Biochemist: A tryptophan sits among the basic and aromatic side chains at this site on our target, a bacterial protein of the carboxymuconolactone decarboxylase family.

The target reads: MGVPIDYVRIEPGIGQALGALHTYVRKTALDPRLLHLIDIRVSQINGCAYCLDLHCEEARRDGEAQQRLDVLAAWWETELFTPTEQAALRFAEHVTRIPTDKGTDESYAQLKELFSDQEIVQLLGAVIDINAWNRLAITTSRQPKRRNTAGS

The starting minibinder, 85 residues long, reads: SDEDYREAFEPDARRFRRAVEELRDDGTLSSMDADLMLSYVDSMEDEFEREPDGGEELFEDFLSDLDDYLKPFLGITLEELLARR

Modelled complex:
């Protein structure tokens, strides 16, 4: 359980600083739909309800299939994700769990087959970005807004 | 007066929300950045309700903070953004 602090009002500078990182990630040439999968999967691992709600809606708005979102937490058990998506997701999980995950060499080798070194650094930036947002949102107890979905 | 600033806030907040939502919908703002800006306006609305005697200070905070949000991302001022509405 986080500490309920309205950081958006009290210290807008932290959101502004992280927003600049988020803008950098969005201006890369990485596929925005791949970035949504990363945002969502990392948010599942860290348990950030606020970020899950926001990024799942964003993914659906950009045409992501509900079935793929429903099973993303078990992406390795299905053929619904491409080899490129699987490599990026495995990398995102490793970086997120970095204190306890020892699979870095294998994940990096797979990435080098599918991504340039520049793209790998951009993917790393994307994973760092969402982890930072997850930590900020969870720790300050930021909540998804309750929506009336009956008429959507 | 403090009430005058409170009354000025509401139309500007409404116009700002519309502008942010349009920029999010056209892809100029990410959903994350848009949600932060909209959440800031929500917090200011709550503050105006709780602090009726703070209207001038709260309105000045509103203008200054939103300009600081806008500059790193869009390169425009709050006044310029509201003019698009």
């Amino acid at each position: 359980m986080g500490v309920p602090i309205d950081y958006v009002r009290i210290e807008p500078g932290i959101g502004q600083a992280l927003g600049a990182l988020h803008t950098y990630v969005r201006k890369t040439a990485l596929d925005p739909r791949l970035l949504h999968l990363i945002d969502i999967r990392v948010s599942q691992i860290n348990g950030c309800a606020y970020c899950l709600d926001l990024h799942c809606e964003e993914a659906r708005r950009d045409g992501e299939a509900q079935q793929r979102l429903d099973v993303l937490a078990a992406w390795w058990e299905t053929e619904l994700f491409t080899p490129t998506e699987q490599a990026a997701l495995r990398f995102a999980e490793h970086v997120t769990r970095i204190p306890t995950d020892k699979g870095t060499d294998e994940s990096y080798a797979q990435l080098k087959e599918l991504f340039s070194d520049q793209e790998i650094v951009q993917l790393l930036g994307a994973v760092i970005d969402i982890n930072a947002w997850n930590r900020l949102a969870i720790t300050t107890s930021r909540q998804p807004k309750r929506r009336n979905t009956a008429g959507s | 007066s403090d009430e005058d600033y409170r009354e000025a806030f509401e139309p500007d907040a409404r116009r700002f929300r519309r502008a942010v939502e349009e920029l999010r919908d056209d892809g100029t703002l990410s959903s994350m950045d848009a949600d932060l800006m909209l959440s800031y306006v929500d917090s200011m609305e709550d503050e105006f309700e709780r602090e009726p005697d703070g209207g001038e200070e709260l309105f000045e905070d509103f203008l200054s903070d939103l300009d600081d949000y806008l500059k790193p991302f869009l390169g425009i001022t709050l006044e310029e953004l509201l003019a698009r509405r």

How do they meet?

Structural biologist: The binder's second helix lies against that tryptophan, Trp133, and the target's Tyr50, Leu54 and Arg142. Its third helix covers the target from Pro12 to Gly19. Every structure and outcome here is a model's prediction, untested by experiment.

Biochemist: In the first round, would D35Y with Y69Q likely compromise the binder's hold?

Structural biologist: Yes, the predicted hold weakens. Binder Asp35 hydrogen-bonds to target Tyr50 and forms a salt bridge with Arg142, while binder Tyr69 rests on target Pro12 and Gln16. The substitutions remove a charge and a ring, and the variant has no reliable pose. The starting design remains the current lead.

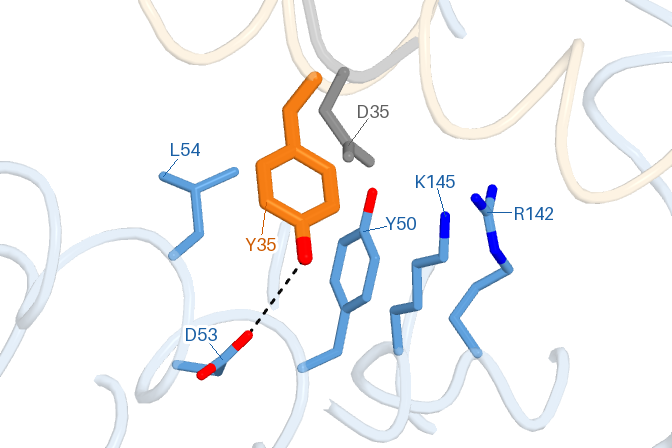
D35Y is shown with the old side chain gray, the new one orange, and target residues including Tyr50 and Arg142 blue. Each close-up shows one of several predicted models, with close polar atoms joined by dashes; the text counts only contacts that most of the models share.

Biochemist: Could S30P with M32L give a tighter hold?

Structural biologist: Yes, a tighter one is predicted. In the binder's loop, Pro30 keeps serine's contact with target Arg26 and adds His22. Binder Leu32 touches target His22, Leu54 and Trp133, where methionine touched Tyr50 and Trp133. Proline may stiffen the loop and leucine may fit the hydrophobic patch better, though their effects can't be separated. Both enter the current lead.

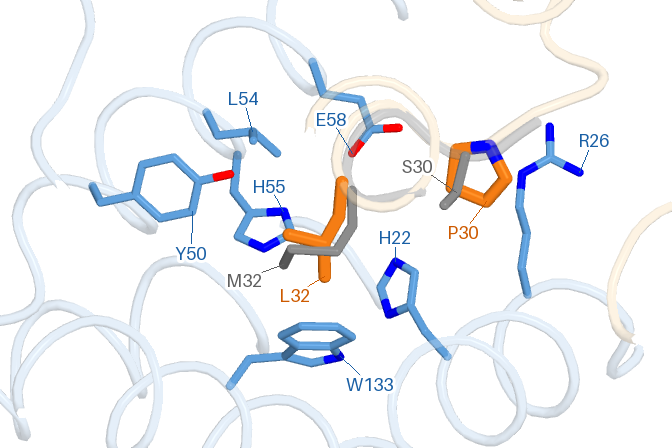
S30P and M32L appear beside target His22, Arg26, Leu54 and Trp133.

Biochemist: Does the P30L, Y69L variant lose or gain affinity?

Structural biologist: It loses a great deal of predicted affinity, and no dependable pose emerges. Leucine lacks the backbone constraint of binder Pro30. It also can't reproduce the hydrogen bond that binder Tyr69 now makes to the backbone of target Val8. Either loss could matter.

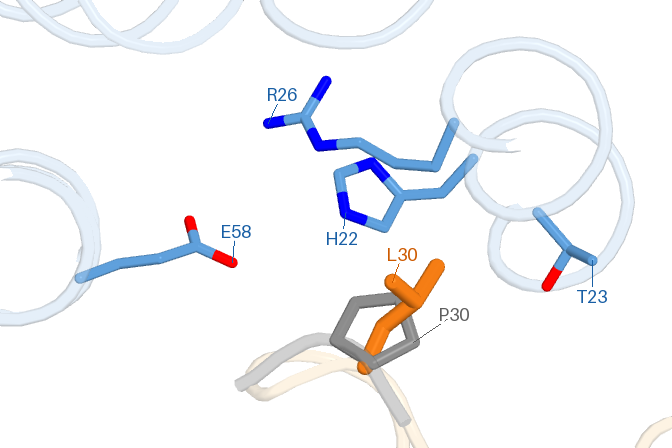
P30L is drawn near target His22 and Arg26.

Biochemist: Is the variant with G27A, S43T, D65Y and D68Y a stronger binder?

Structural biologist: No, it is modelled as far weaker, with its placement uncertain. In the current lead, Gly27 grazes target Arg26, Ser43 hydrogen-bonds to target Asp6, Asp65 pairs with target Arg9, and Asp68 touches target Gln16. Every replacement is larger, so crowding is plausible.

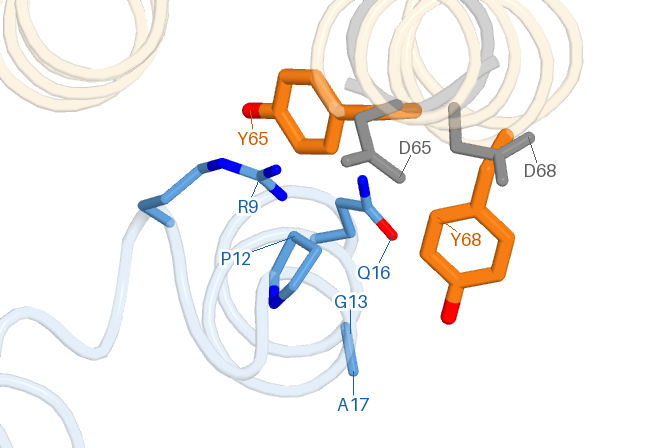
D65Y and D68Y are overlaid on the earlier pose near target Arg9, Pro12 and Gln16.

Biochemist: Would S31V with Y40D make the binder better?

Structural biologist: Probably not; it looks much worse, and the model can't settle on a pose. Valine gives up the hydroxyl of binder Ser31, which hydrogen-bonds to target Arg61. Binder Tyr40 lies against target Val8 and Arg9, and a small, charged aspartate probably covers that surface poorly.

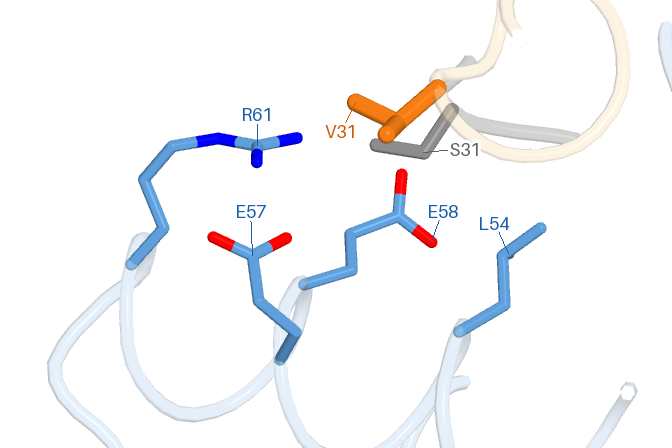
S31V is overlaid on the earlier pose beside target Leu54, Glu58 and Arg61.

Biochemist: Assess whether L36F, S39A, D68Y and F73W together damage binding.

Structural biologist: They do; predicted binding suffers badly, leaving no trustworthy pose. Alanine can't make binder Ser39's hydrogen bond to target Arg142. The others add bulk where binder Leu36, Asp68 and Phe73 meet target Trp133, Gln16 and Thr23, respectively. No single cause stands out.

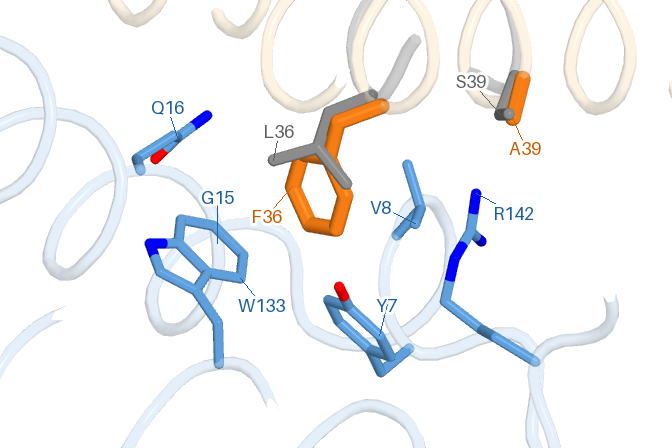
L36F and S39A are overlaid on the earlier pose near target Trp133 and Arg142.

Biochemist: Would S31A, D35E, L36V and D65E likely compromise the hold?

Structural biologist: Yes, severely, according to the model, which can't place this variant with confidence. The binder loses Ser31's hydroxyl and shortens its reach from position 36 toward target Trp133. The glutamates preserve charge but add length, which may spoil salt bridges such as those from binder Asp35 to target Arg142 and Lys145.

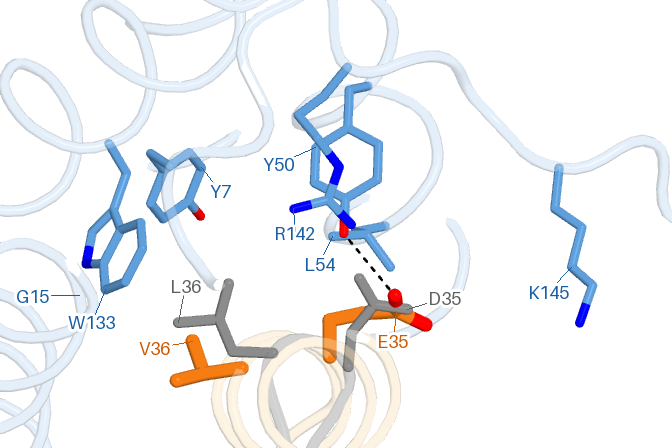
D35E and L36V are shown with target Tyr50, Trp133, Arg142 and Lys145.

Biochemist: Could D35V with D65H tighten the hold?

Structural biologist: No, a far looser hold is expected, without a convincing pose. Both substitutions remove acids that face basic target residues: Arg142 and Lys145 for binder Asp35, and Arg9 for binder Asp65. Valine also can't hydrogen-bond to target Tyr50.

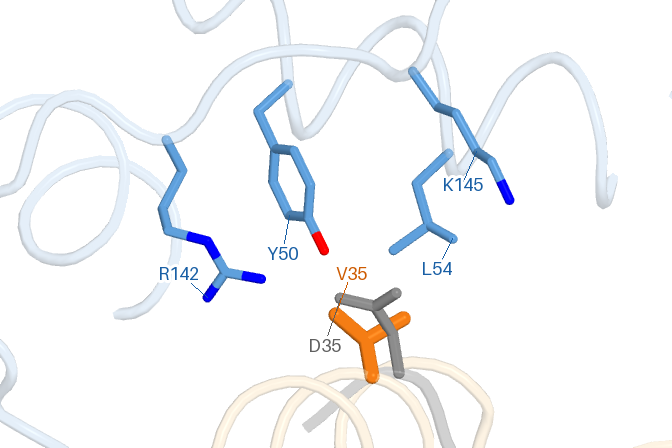
D35V appears among target Tyr50, Leu54, Arg142 and Lys145.

Biochemist: Does E47P with D65W lose or gain affinity?

Structural biologist: Predicted affinity falls steeply, and the pose is unresolved. Binder Glu47 and Asp65 both form salt bridges with target Arg9, and neither replacement can. Proline may also distort the second helix, since it has no backbone amide hydrogen to donate.

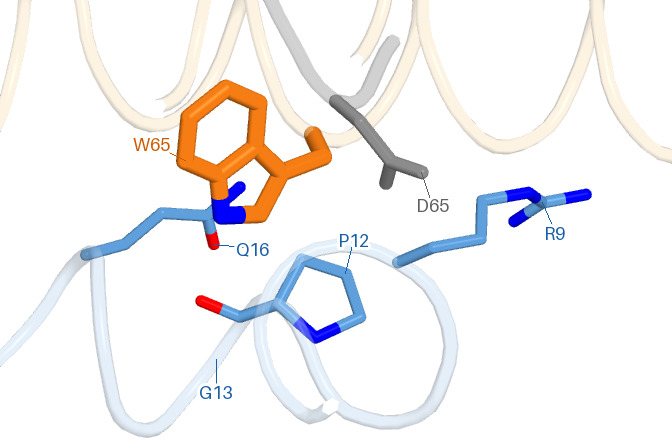
D65W is overlaid on the earlier pose near target Arg9, Pro12 and Gln16.

Biochemist: Is the L32F, D35Q variant a stronger binder?

Structural biologist: No, it is computed to be much weaker, with no secure placement. Phenylalanine may be too bulky where binder Leu32 meets target His22, Leu54 and Trp133. Glutamine can still hydrogen-bond, but lacks binder Asp35's charge. The current lead still dates from round two.

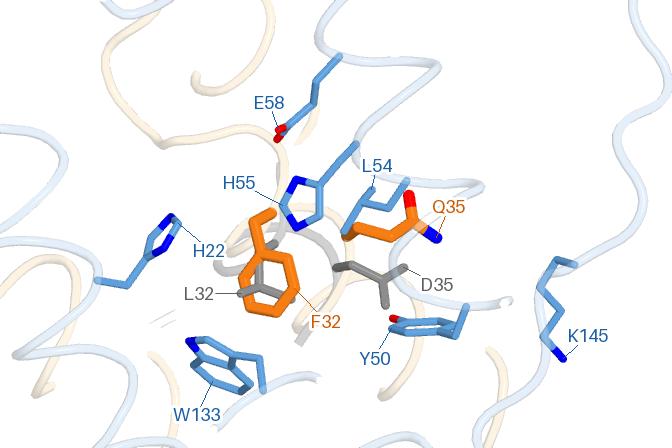
L32F and D35Q are drawn with target His22, Tyr50, Leu54 and Trp133.

Biochemist: Would D33E with P72A make the binder better?

Structural biologist: Probably, yes, and by a large predicted margin. Binder Asp33 hydrogen-bonds to target Thr23, whereas the longer Glu33 bonds to His22 and lies against it. Binder position 72 shifts its contact from target Ala20 to Gln16, and binder Leu36 gains target Arg142. Replacing proline may let the third helix form more regularly, but the credit belongs to the pair. This becomes the current lead.

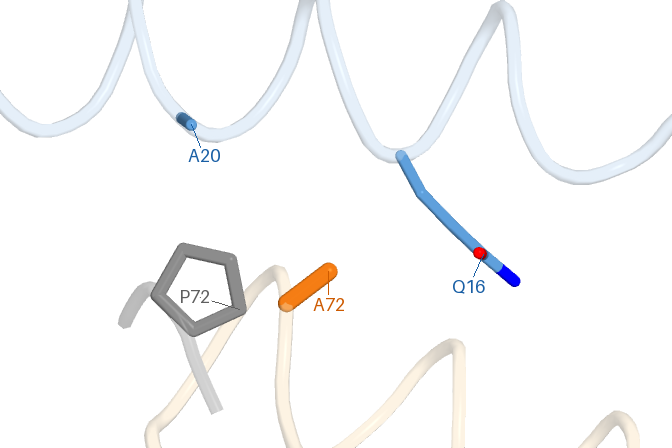
P72A is shown beside target Gln16 and Ala20.

Biochemist: Assess whether E33S, D35E, L36Y and D61E damage binding.

Structural biologist: They do; modelled binding suffers greatly. Binder Ser33 only brushes target His22. Binder Glu35 touches target Leu54 but loses aspartate's bonds to Tyr50, Arg142 and Lys145, while binder Glu61 keeps the salt bridge to target Arg9. Binder Tyr36 spreads onto target Tyr7, Val8 and Gly15, which apparently doesn't repay the lost polar contacts.

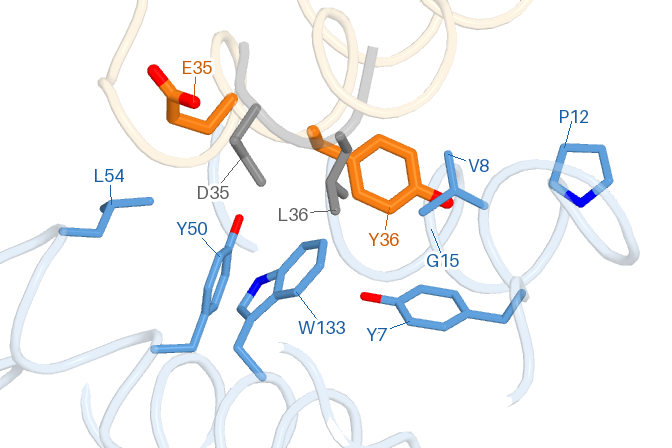
L36Y and D35E appear with target Tyr7, Val8, Tyr50 and Trp133.

Biochemist: Would S31A, L32Q, E33D and D35E likely compromise the hold?

Structural biologist: Yes, the predicted hold is much poorer. Binder Ala31 loses the hydrogen bond to target Arg61. Binder Gln32 gains one to target His55, but puts a polar group by Leu54 and Trp133. Binder Asp33 still bonds to target His22, without glutamate's packing. Binder Glu35 again misses target Tyr50, Arg142 and Lys145, suggesting that length matters there as well as charge.

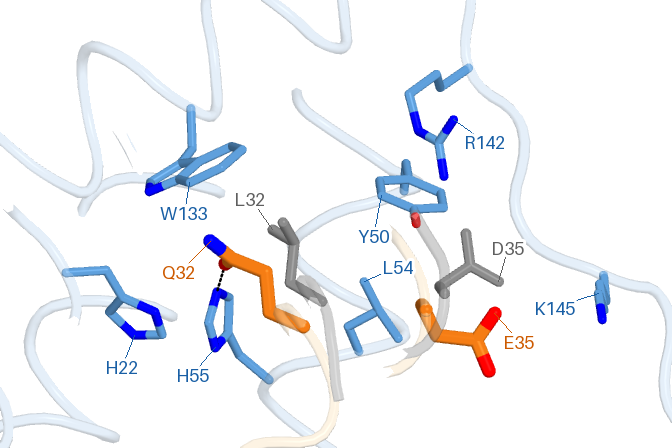
L32Q and D35E are drawn near target Tyr50, His55, Trp133 and Arg142.

Biochemist: Could S31F, Y40F, F59Y and D65L give a tighter hold?

Structural biologist: Yes, the model favors them. Binder Phe31 trades serine's hydrogen bond to target Arg61 for broad packing on Leu54, Glu57, Glu58 and Arg61; even charged residues offer carbon stems for a ring to cover. Binder Phe40 keeps tyrosine's contacts with target Val8 and Arg9, and binder position 59 has no steady contact either way.

Binder Leu65 only skims the target, and the salt bridges from binder positions 61 and 65 to target Arg9 disappear, so they seem dispensable here. Phe31 is the likeliest contributor, though it isn't tested alone. All four join the current lead.

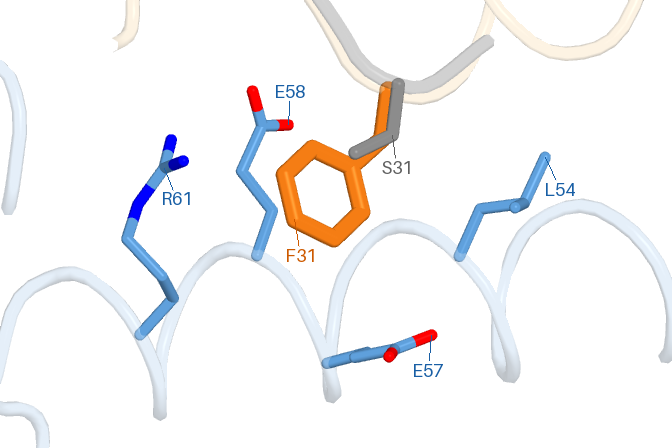
S31F is shown against target Leu54, Glu57, Glu58 and Arg61.

Biochemist: Does E47Q with F73Y lose or gain affinity?

Structural biologist: It loses heavily in the prediction. Binder Gln47 still touches target Arg9 but forfeits the salt bridge. Binder Tyr73 hydrogen-bonds to the backbone of target Gly15 and Gln16, yet loses phenylalanine's packing on Gly15 and Gly19. Binder Glu33's bond to target His22 also goes. The new hydrogen bonds seem a poor exchange.

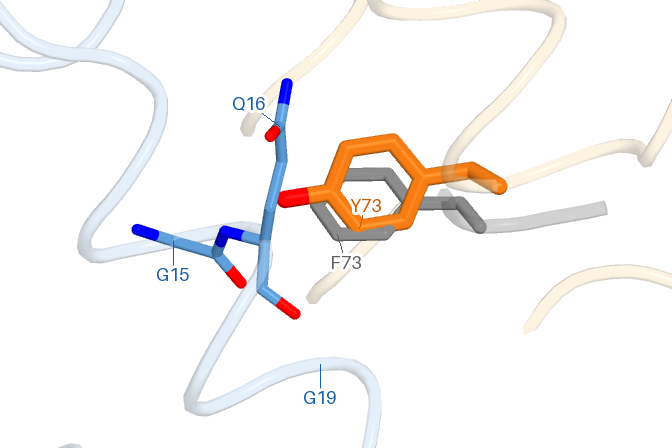
F73Y appears beside target Gly15, Gln16 and Gly19.

Biochemist: Is the R24E, L32R variant a stronger binder?

Structural biologist: No, it is predicted to be weaker. Binder Glu24 forms a salt bridge with target Arg61, replacing a backbone hydrogen bond, and binder Arg32 bonds to target His55. But Arg32 brings a charge to leucine's spot against target Leu54 and Trp133, where shedding water may be costly. The current lead stands.

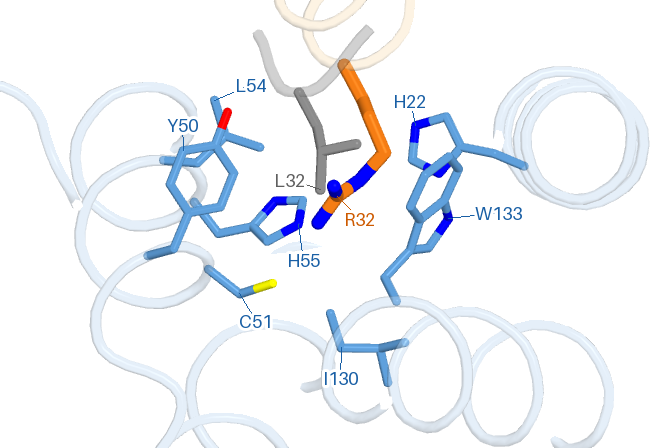
L32R is drawn among target His22, Leu54, His55 and Trp133.

Biochemist: Which design comes out best overall?

Structural biologist: The one from round fourteen, carrying S30P, S31F, M32L, D33E, Y40F, F59Y, D65L and P72A. It has a confidently modelled interface and is predicted to be far better than the start.

Its sequence is: SDEDYREAFEPDARRFRRAVEELRDDGTLPFLEADLMLSFVDSMEDEFEREPDGGEELYEDFLSLLDDYLKAFLGITLEELLARR

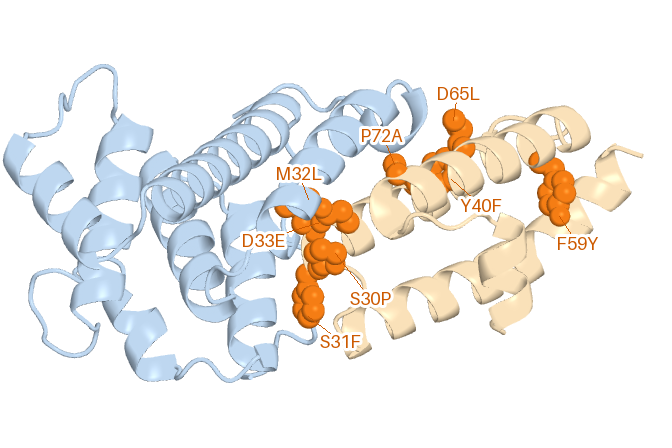
The final complex shows the target in pale blue, the binder in pale orange, and side chains changed from the start as orange spheres.

Biochemist: So what does this target want from a binder?

Structural biologist: The predictions favor a hydrophobic center with well-fitted polar partners, though every round changes several residues, so individual preferences are inferences. Binder positions 32 and 36 suit leucine against target Trp133. Phenylalanine suits binder position 31 over target Leu54 and Arg61, position 40 over Val8 and Arg9, and position 73 over Gly15 and Gly19. Binder Pro30, Tyr69 and Ala72 fill out the edges.

Among polar groups, they favor binder Asp35 for target Tyr50 and Arg142, Ser39 for Arg142, Glu33 for His22, and Ser43 and Glu47 for Arg9.

They argue against replacing Asp35, even with glutamate, against polar or charged side chains at 32, and against aromatic rings at 36. They also discourage trading established packing for a new hydrogen bond.